Researcher: The target is small ribosomal subunit protein bS20 from Chloroflexota, possibly just one domain of it: MSSAKSARVSERKRKKNAPLRTRAKSLITKSNRLIDENDIENAEITVSNAVIALDKAAQKGAIHKNNAARRKSRVVNKLNKVKAESQK

The starting design is a 63-residue minibinder: DDEDEEEIEDLADMAAMEYVREAAKKYGLSEKEVYRLYEKMYKKYRRQIKKAFKKQKKLKNNQ

How does it sit?

Modeller: All the structures and binding changes here are computed predictions, not observations. The binder's first helix lays acidic side chains along a basic target surface: E6, E9 and D10 form salt bridges among the target's R21, R70, R71 and R74. Binder D13 and M17 rest against the target loop around I63 and H64. From the second helix, Y35, Y38, E39 and Y42 meet the patch formed by target H64, N66 and R70.

Researcher: What happens with D13Y, Y38Q and E39Y?

Modeller: They are expected to hurt badly. D13 hydrogen-bonds to the backbone of target H64, while Y38 and E39 both engage target R70. Tyrosine may be too bulky beside the loop, but the variant has no reliable pose to confirm that.

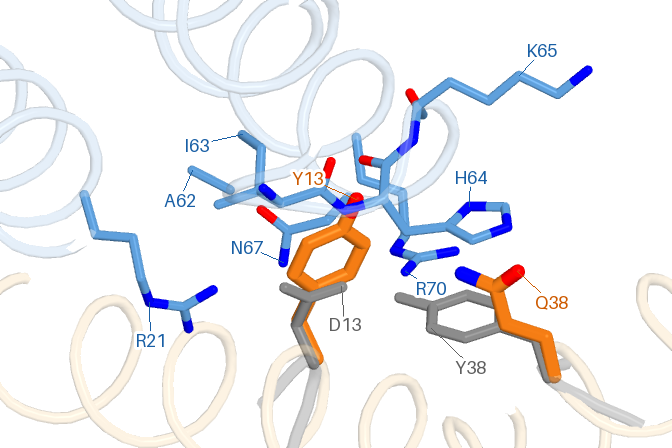
D13Y and Y38Q overlaid on the earlier pose near target H64 and R70, with old side chains gray, new ones orange and target residues blue. Dashes in these pictures mark polar contacts in a single prediction; some don't hold up in repeat predictions, and the text doesn't count them.

Researcher: And D2E, E39T and Y42Q, again from the start?

Modeller: This step is expected to hurt. E2 keeps the salt bridge to target K78 but leaves N32. T39 gives up target N66 and R70, and Q42 only grazes R70. The losses may add up, though none is isolated.

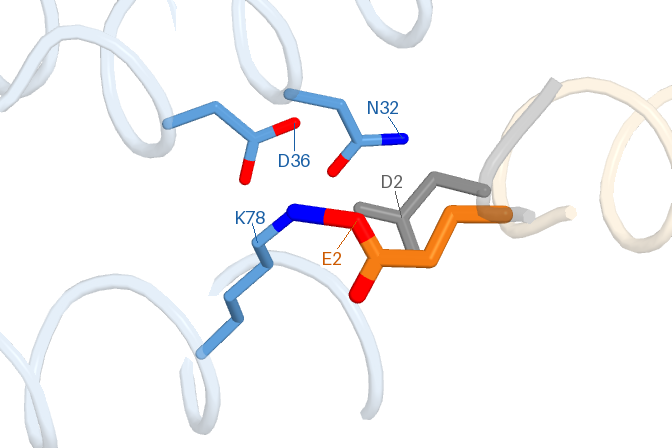
D2E beside target N32, D36 and K78.

Researcher: What about D2Q, E9Q and Y38L?

Modeller: These are predicted to hurt severely, and the binder cannot be placed with confidence. The glutamines remove charges that pair with target K78, R70 and R74, and leucine cannot hydrogen-bond to R70. Reduced charge pairing with the basic surface is a plausible cause.

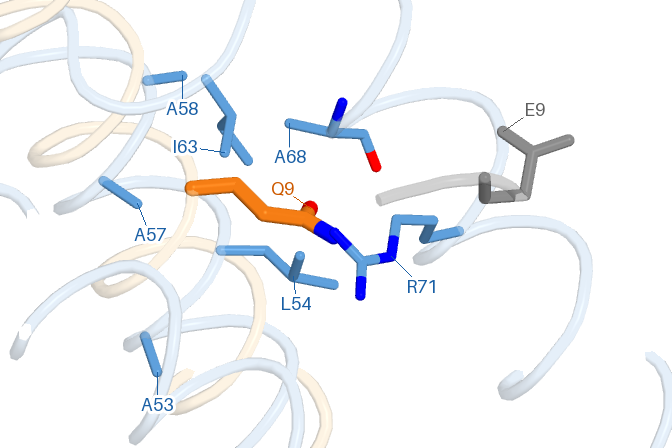
E9Q overlaid on the earlier pose, with target I63, A68 and R71 among the residues drawn.

Researcher: How do D13E and Y42F fare?

Modeller: The pair is expected to hurt. The longer E13 keeps its loop contacts but loses the salt bridge to target R21, and F42 still leans on target R70 without a hydrogen bond. Binder E5, E9 and D10 each lose a polar contact too, although D10 gains target K25, so the first helix may shift.

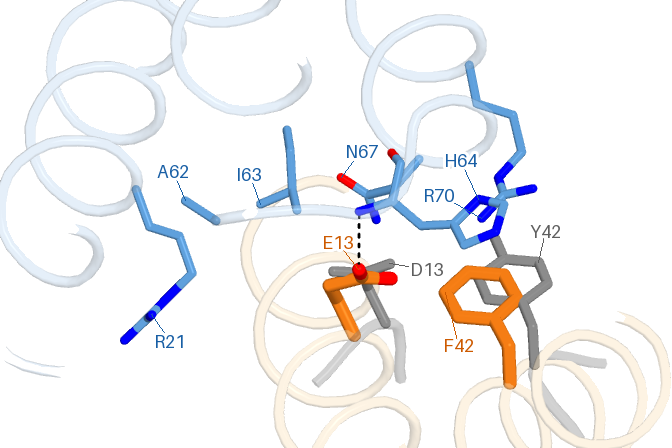
D13E and Y42F with target R21, H64 and R70.

Researcher: And D2E with D10S and E39S?

Modeller: They are predicted to hurt greatly, leaving no dependable pose. Short, neutral serines cannot replace the salt bridges from D10 to target R21 and R71 or from E39 to target R70, and perhaps offer little in exchange.

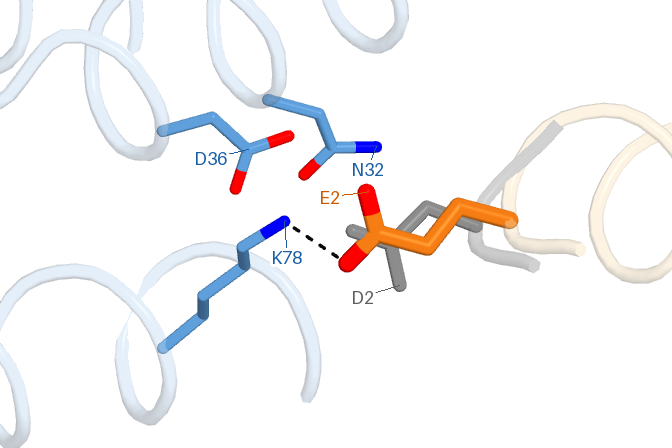
D2E near target N32, D36 and K78.

Researcher: What do D2P, D10I and Y35D do?

Modeller: They are expected to help, and all three carry forward into the best design so far. I10 trades salt bridges for packing against target K25 and R71, whose long side chains have nonpolar stems. D35 leaves target N66, hydrogen-bonds to H64 and pairs with K65. These gains apparently outweigh P2 letting go of the target and binder E5 and E9 losing their bridges to target R74.

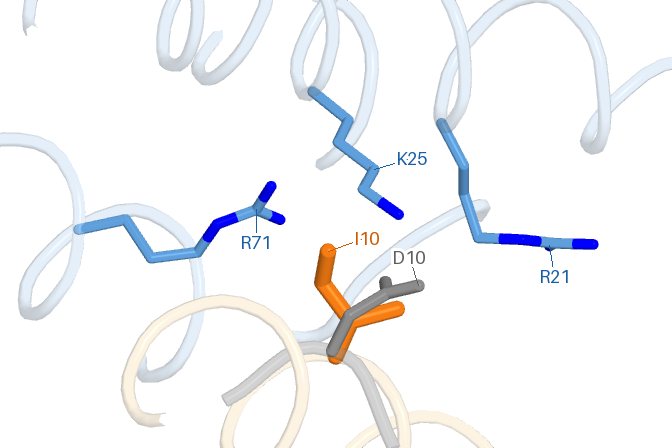
D10I among target R21, K25 and R71.

Researcher: On that design, what about E7Y and E9Y?

Modeller: Expect them to hurt a lot. Both rings find packing, and Y9 hydrogen-bonds to target R74, but E7's salt bridge to target K25 goes, as do E9's bonds to target N67 and R70. An aromatic ring seems a poor replacement for E9's polar network.

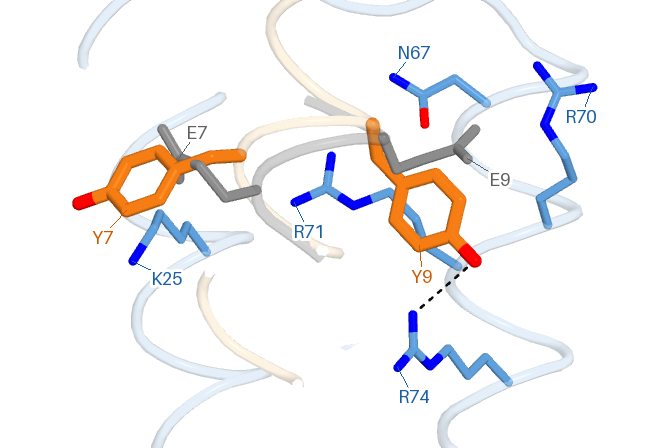
E9Y and E7Y with target K25, N67, R70 and R74.

Researcher: And D13E, R21A and E39Y in the binder?

Modeller: This combination is expected to hurt badly. Removing binder R21 could ease repulsion from target R14, but Y39 forfeits the charge paired with target R70, and E13 lengthens a side chain fitted against the loop. Without a trustworthy pose, the cause stays uncertain.

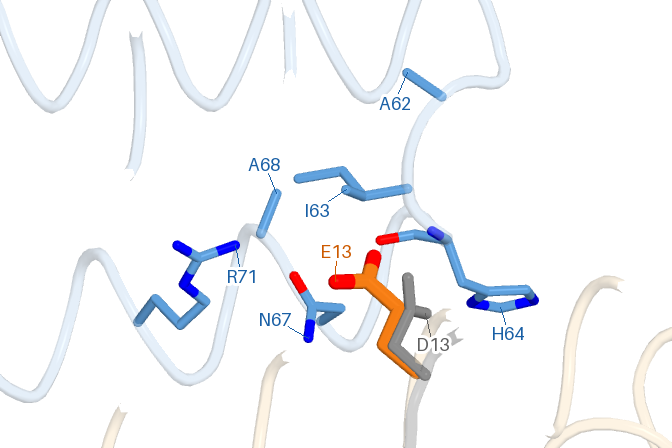
D13E overlaid on the earlier pose beside target I63, H64 and N67.

Researcher: What comes of E9L and Y38M?

Modeller: They are expected to hurt heavily, with no settled placement. Both replacements are nonpolar, so they cannot reproduce E9's side-chain bonds to target N67 and R70 or Y38's hydrogen bond to R70. Packing alone probably does not satisfy this patch.

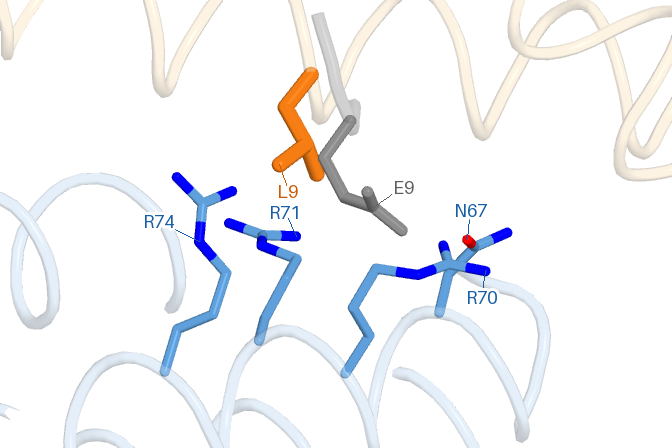
E9L with target N67, R70, R71 and R74.

Researcher: And E6A, E9Q and E18Q?

Modeller: Together they are predicted to hurt severely, and the pose is unresolved. E18 has no stable contact, but E6 packs against target I28 and bridges to R71 and R74, while E9 pairs with target R70. Neutralizing the acids facing this arginine cluster is the likely problem.

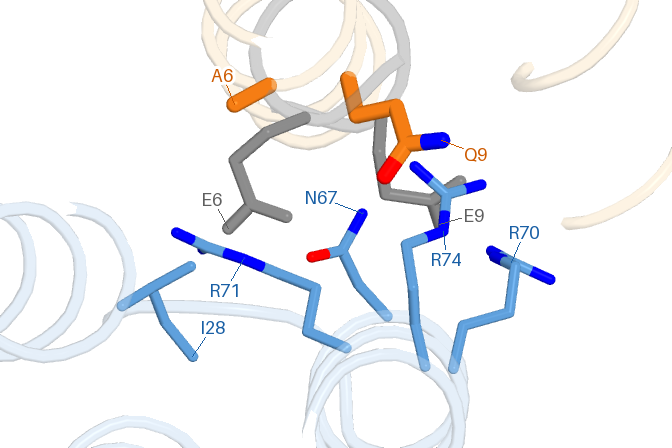
E9Q and E6A with target I28, R70, R71 and R74.

Researcher: What about E7D and I49A?

Modeller: They are expected to make little difference, so neither is kept. The shorter D7 still reaches target K25, and position 49 makes no lasting target contact with either side chain.

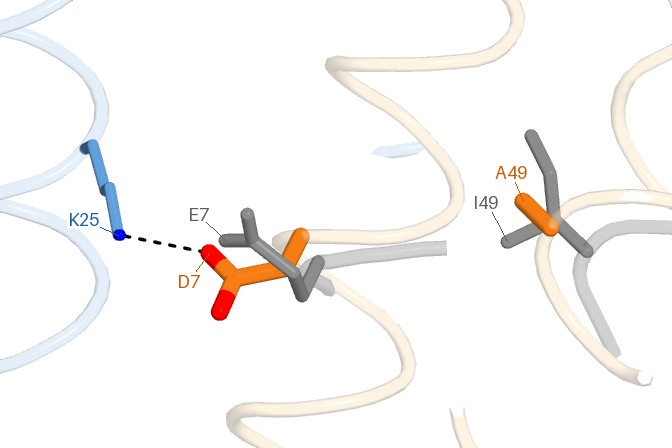
E7D and I49A, shown with target K25.

Researcher: How about D13F and M14Y?

Modeller: The prediction is that they hurt greatly. D13 nestles against target I63 and N67 while bonding to the H64 backbone, and M14 rests on target R21. Two aromatic rings may crowd that area, though no reliable pose shows it.

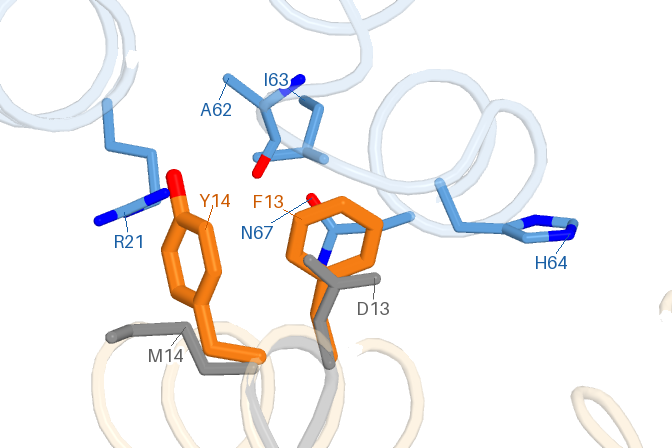
D13F and M14Y overlaid on the earlier pose near target R21, I63 and H64.

Researcher: And the binder substitutions D13R, K25L and Y42F?

Modeller: They are expected to hurt badly, leaving the placement uncertain. Binder K25 only brushes target S10, and F42 lacks the hydroxyl that bonds to target R70. Arginine at 13 puts a long, positive side chain where a short acid meets the loop, which probably suits this basic target poorly.

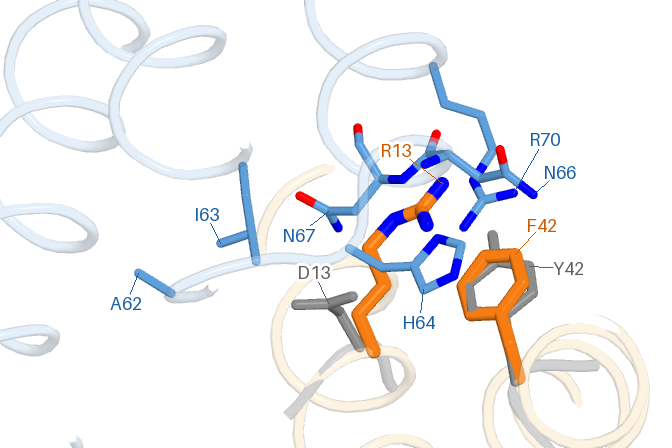
D13R and Y42F overlaid on the earlier pose near target H64, N67 and R70.

Researcher: What do E9D, I10T and Y42F give?

Modeller: This step is expected to hurt. D9 keeps its charge but pairs with target R74 instead of holding N67 and R70, suggesting that reach matters. The smaller T10 only skims target K25 and R71, and binder positions 38 and 42 both lose hydrogen bonds to target R70.

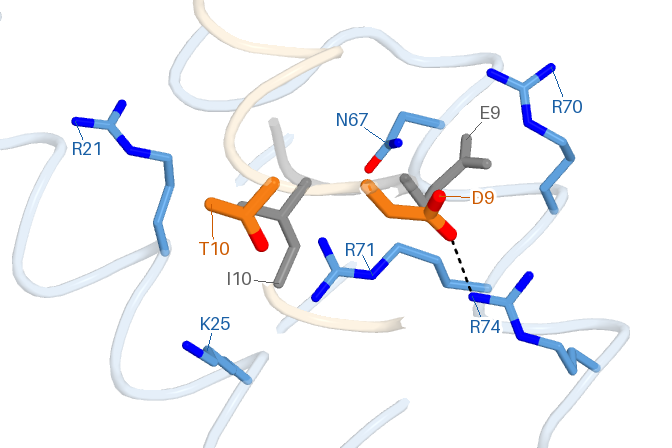
E9D and I10T with target K25, N67, R70, R71 and R74.

Researcher: And E5D with D35V?

Modeller: These are expected to hurt a great deal. E5 has only a glancing contact with target R74 to lose, whereas V35 abandons both the hydrogen bond to target H64 and the salt bridge to K65. That points toward position 35, although binder E9 also loses a hydrogen bond to target N67.

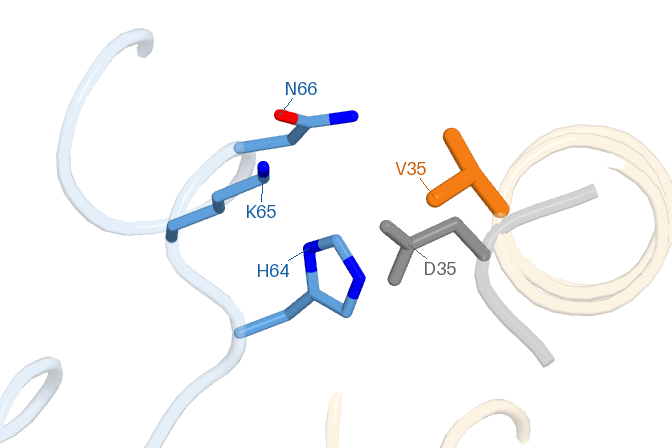
D35V beside target H64, K65 and N66.

Researcher: How do D13I, D35E and Y38Q turn out?

Modeller: Expect them to hurt severely, with no convincing pose. Isoleucine's side chain cannot make D13's hydrogen bond to the target H64 backbone, glutamine lacks the ring that Y38 rests against that histidine, and E35 keeps its charge but is longer. All three positions meet target H64, so the fit around it may be disturbed.

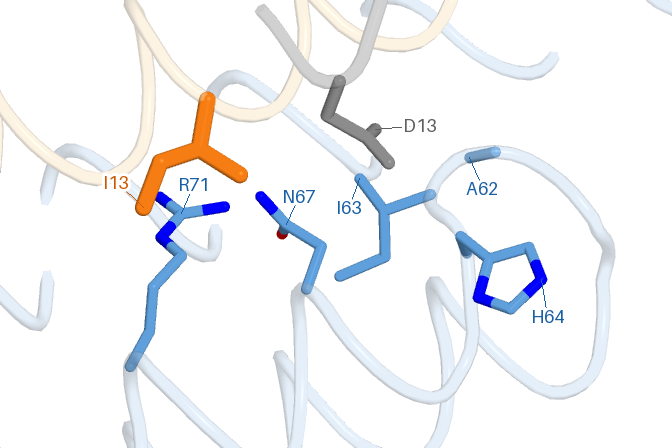
D13I overlaid on the earlier pose beside target I63, H64 and N67.

Researcher: What about E7N and E31K?

Modeller: The pair is expected to help, and both join the best design so far. N7 replaces the salt bridge to target K25 with a hydrogen bond, and binder E5 regains its bridge to target R74. K31 brings a like charge near target K65, however, so the contacts do not fully explain the gain.

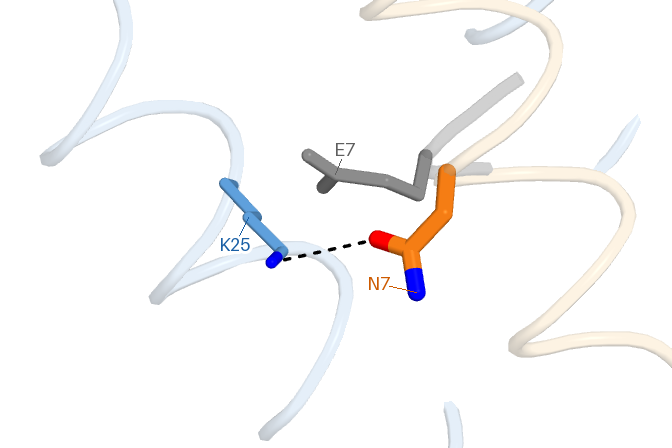
E7N beside target K25.

Researcher: And N7E, I10D and D35Y, which restore three starting residues?

Modeller: Reverting them is expected to hurt greatly. E7 and D10 recover salt bridges to target K25 and R71 respectively, but the isoleucine's packing goes. Y35 returns to target N66 at the expense of H64 and K65, and binder E5 loses its bridge to target R74. This supports the earlier substitutions as a group without singling one out.

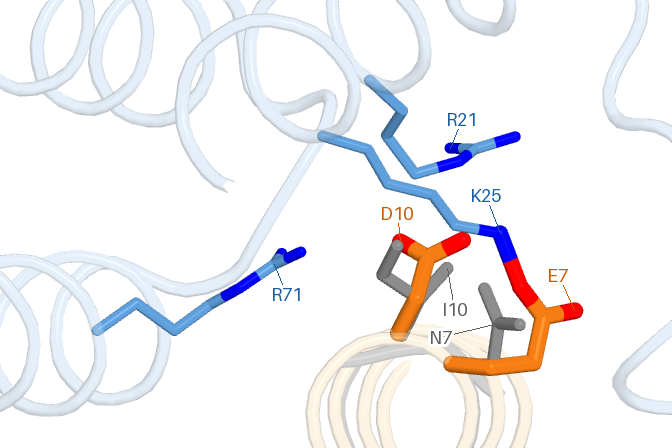
I10D and N7E with target R21, K25 and R71, the old binder overlaid on the new pose.

Researcher: What do V34S and Y42A do?

Modeller: They are expected to help, and both are kept. Neither new residue holds the target, and binder Y38 and E39 also lose their bonds to target R70, which now has the like charge of binder R46 nearby. Meanwhile binder E3 pairs with target K25 and E9 packs against target R74. Smaller side chains may let the helices settle differently, but the contacts give no clear explanation. The result suggests that losing Y42's hydrogen bond need not be what hurts in the earlier steps.

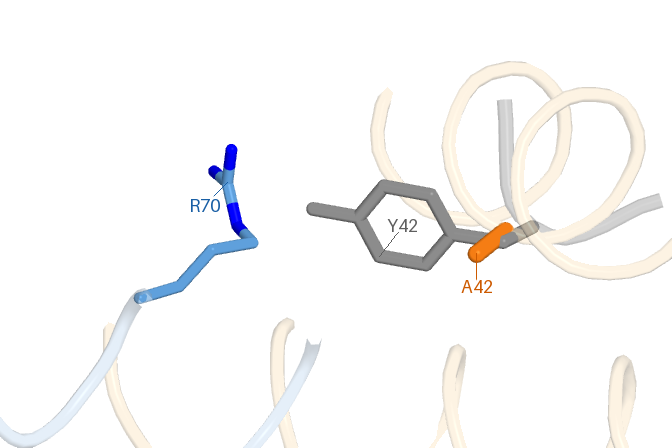
Y42A beside target R70.

Researcher: Which design is best overall?

Modeller: That last one, carrying D2P, E7N, D10I, E31K, V34S, Y35D and Y42A. Together these are expected to help greatly relative to the start, and the interface is predicted with confidence. Its sequence is: DPEDEENIEILADMAAMEYVREAAKKYGLSKKESDRLYEKMAKKYRRQIKKAFKKQKKLKNNQ

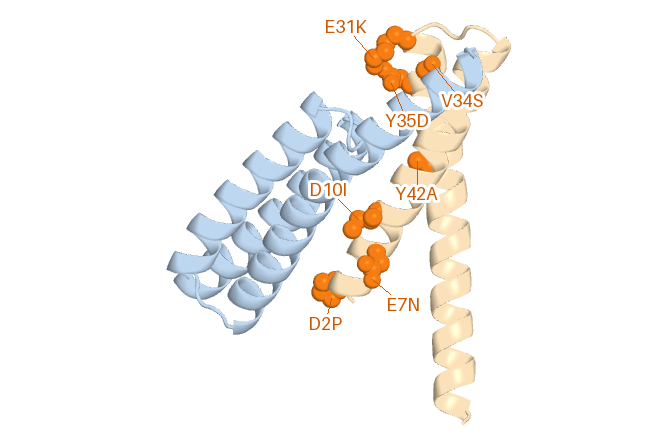
The whole final complex, with the target pale blue, the binder pale orange and the side chains that differ from the start as orange spheres.

Researcher: So what does this target want from a binder?

Modeller: The predictions favor long acids on the first helix, especially E9, supported by E5 and E6, facing target R70, R71 and R74. They favor a short aspartate at 13 against the target loop, with nonpolar packing nearby: I10 on target K25, M14 on target R21 and M17 on the loop itself. On the second helix, they favor D35 engaging target H64 and K65, Y38 against H64, and E39 bonding to target N66. Position 7 accepts an acid or asparagine, and position 42 can be small.

They disfavor bulky, nonpolar or positive side chains at 13, neutral or shortened ones at 9, and loss of the acid at 35. Since every step changes several residues, each of these preferences remains an inference.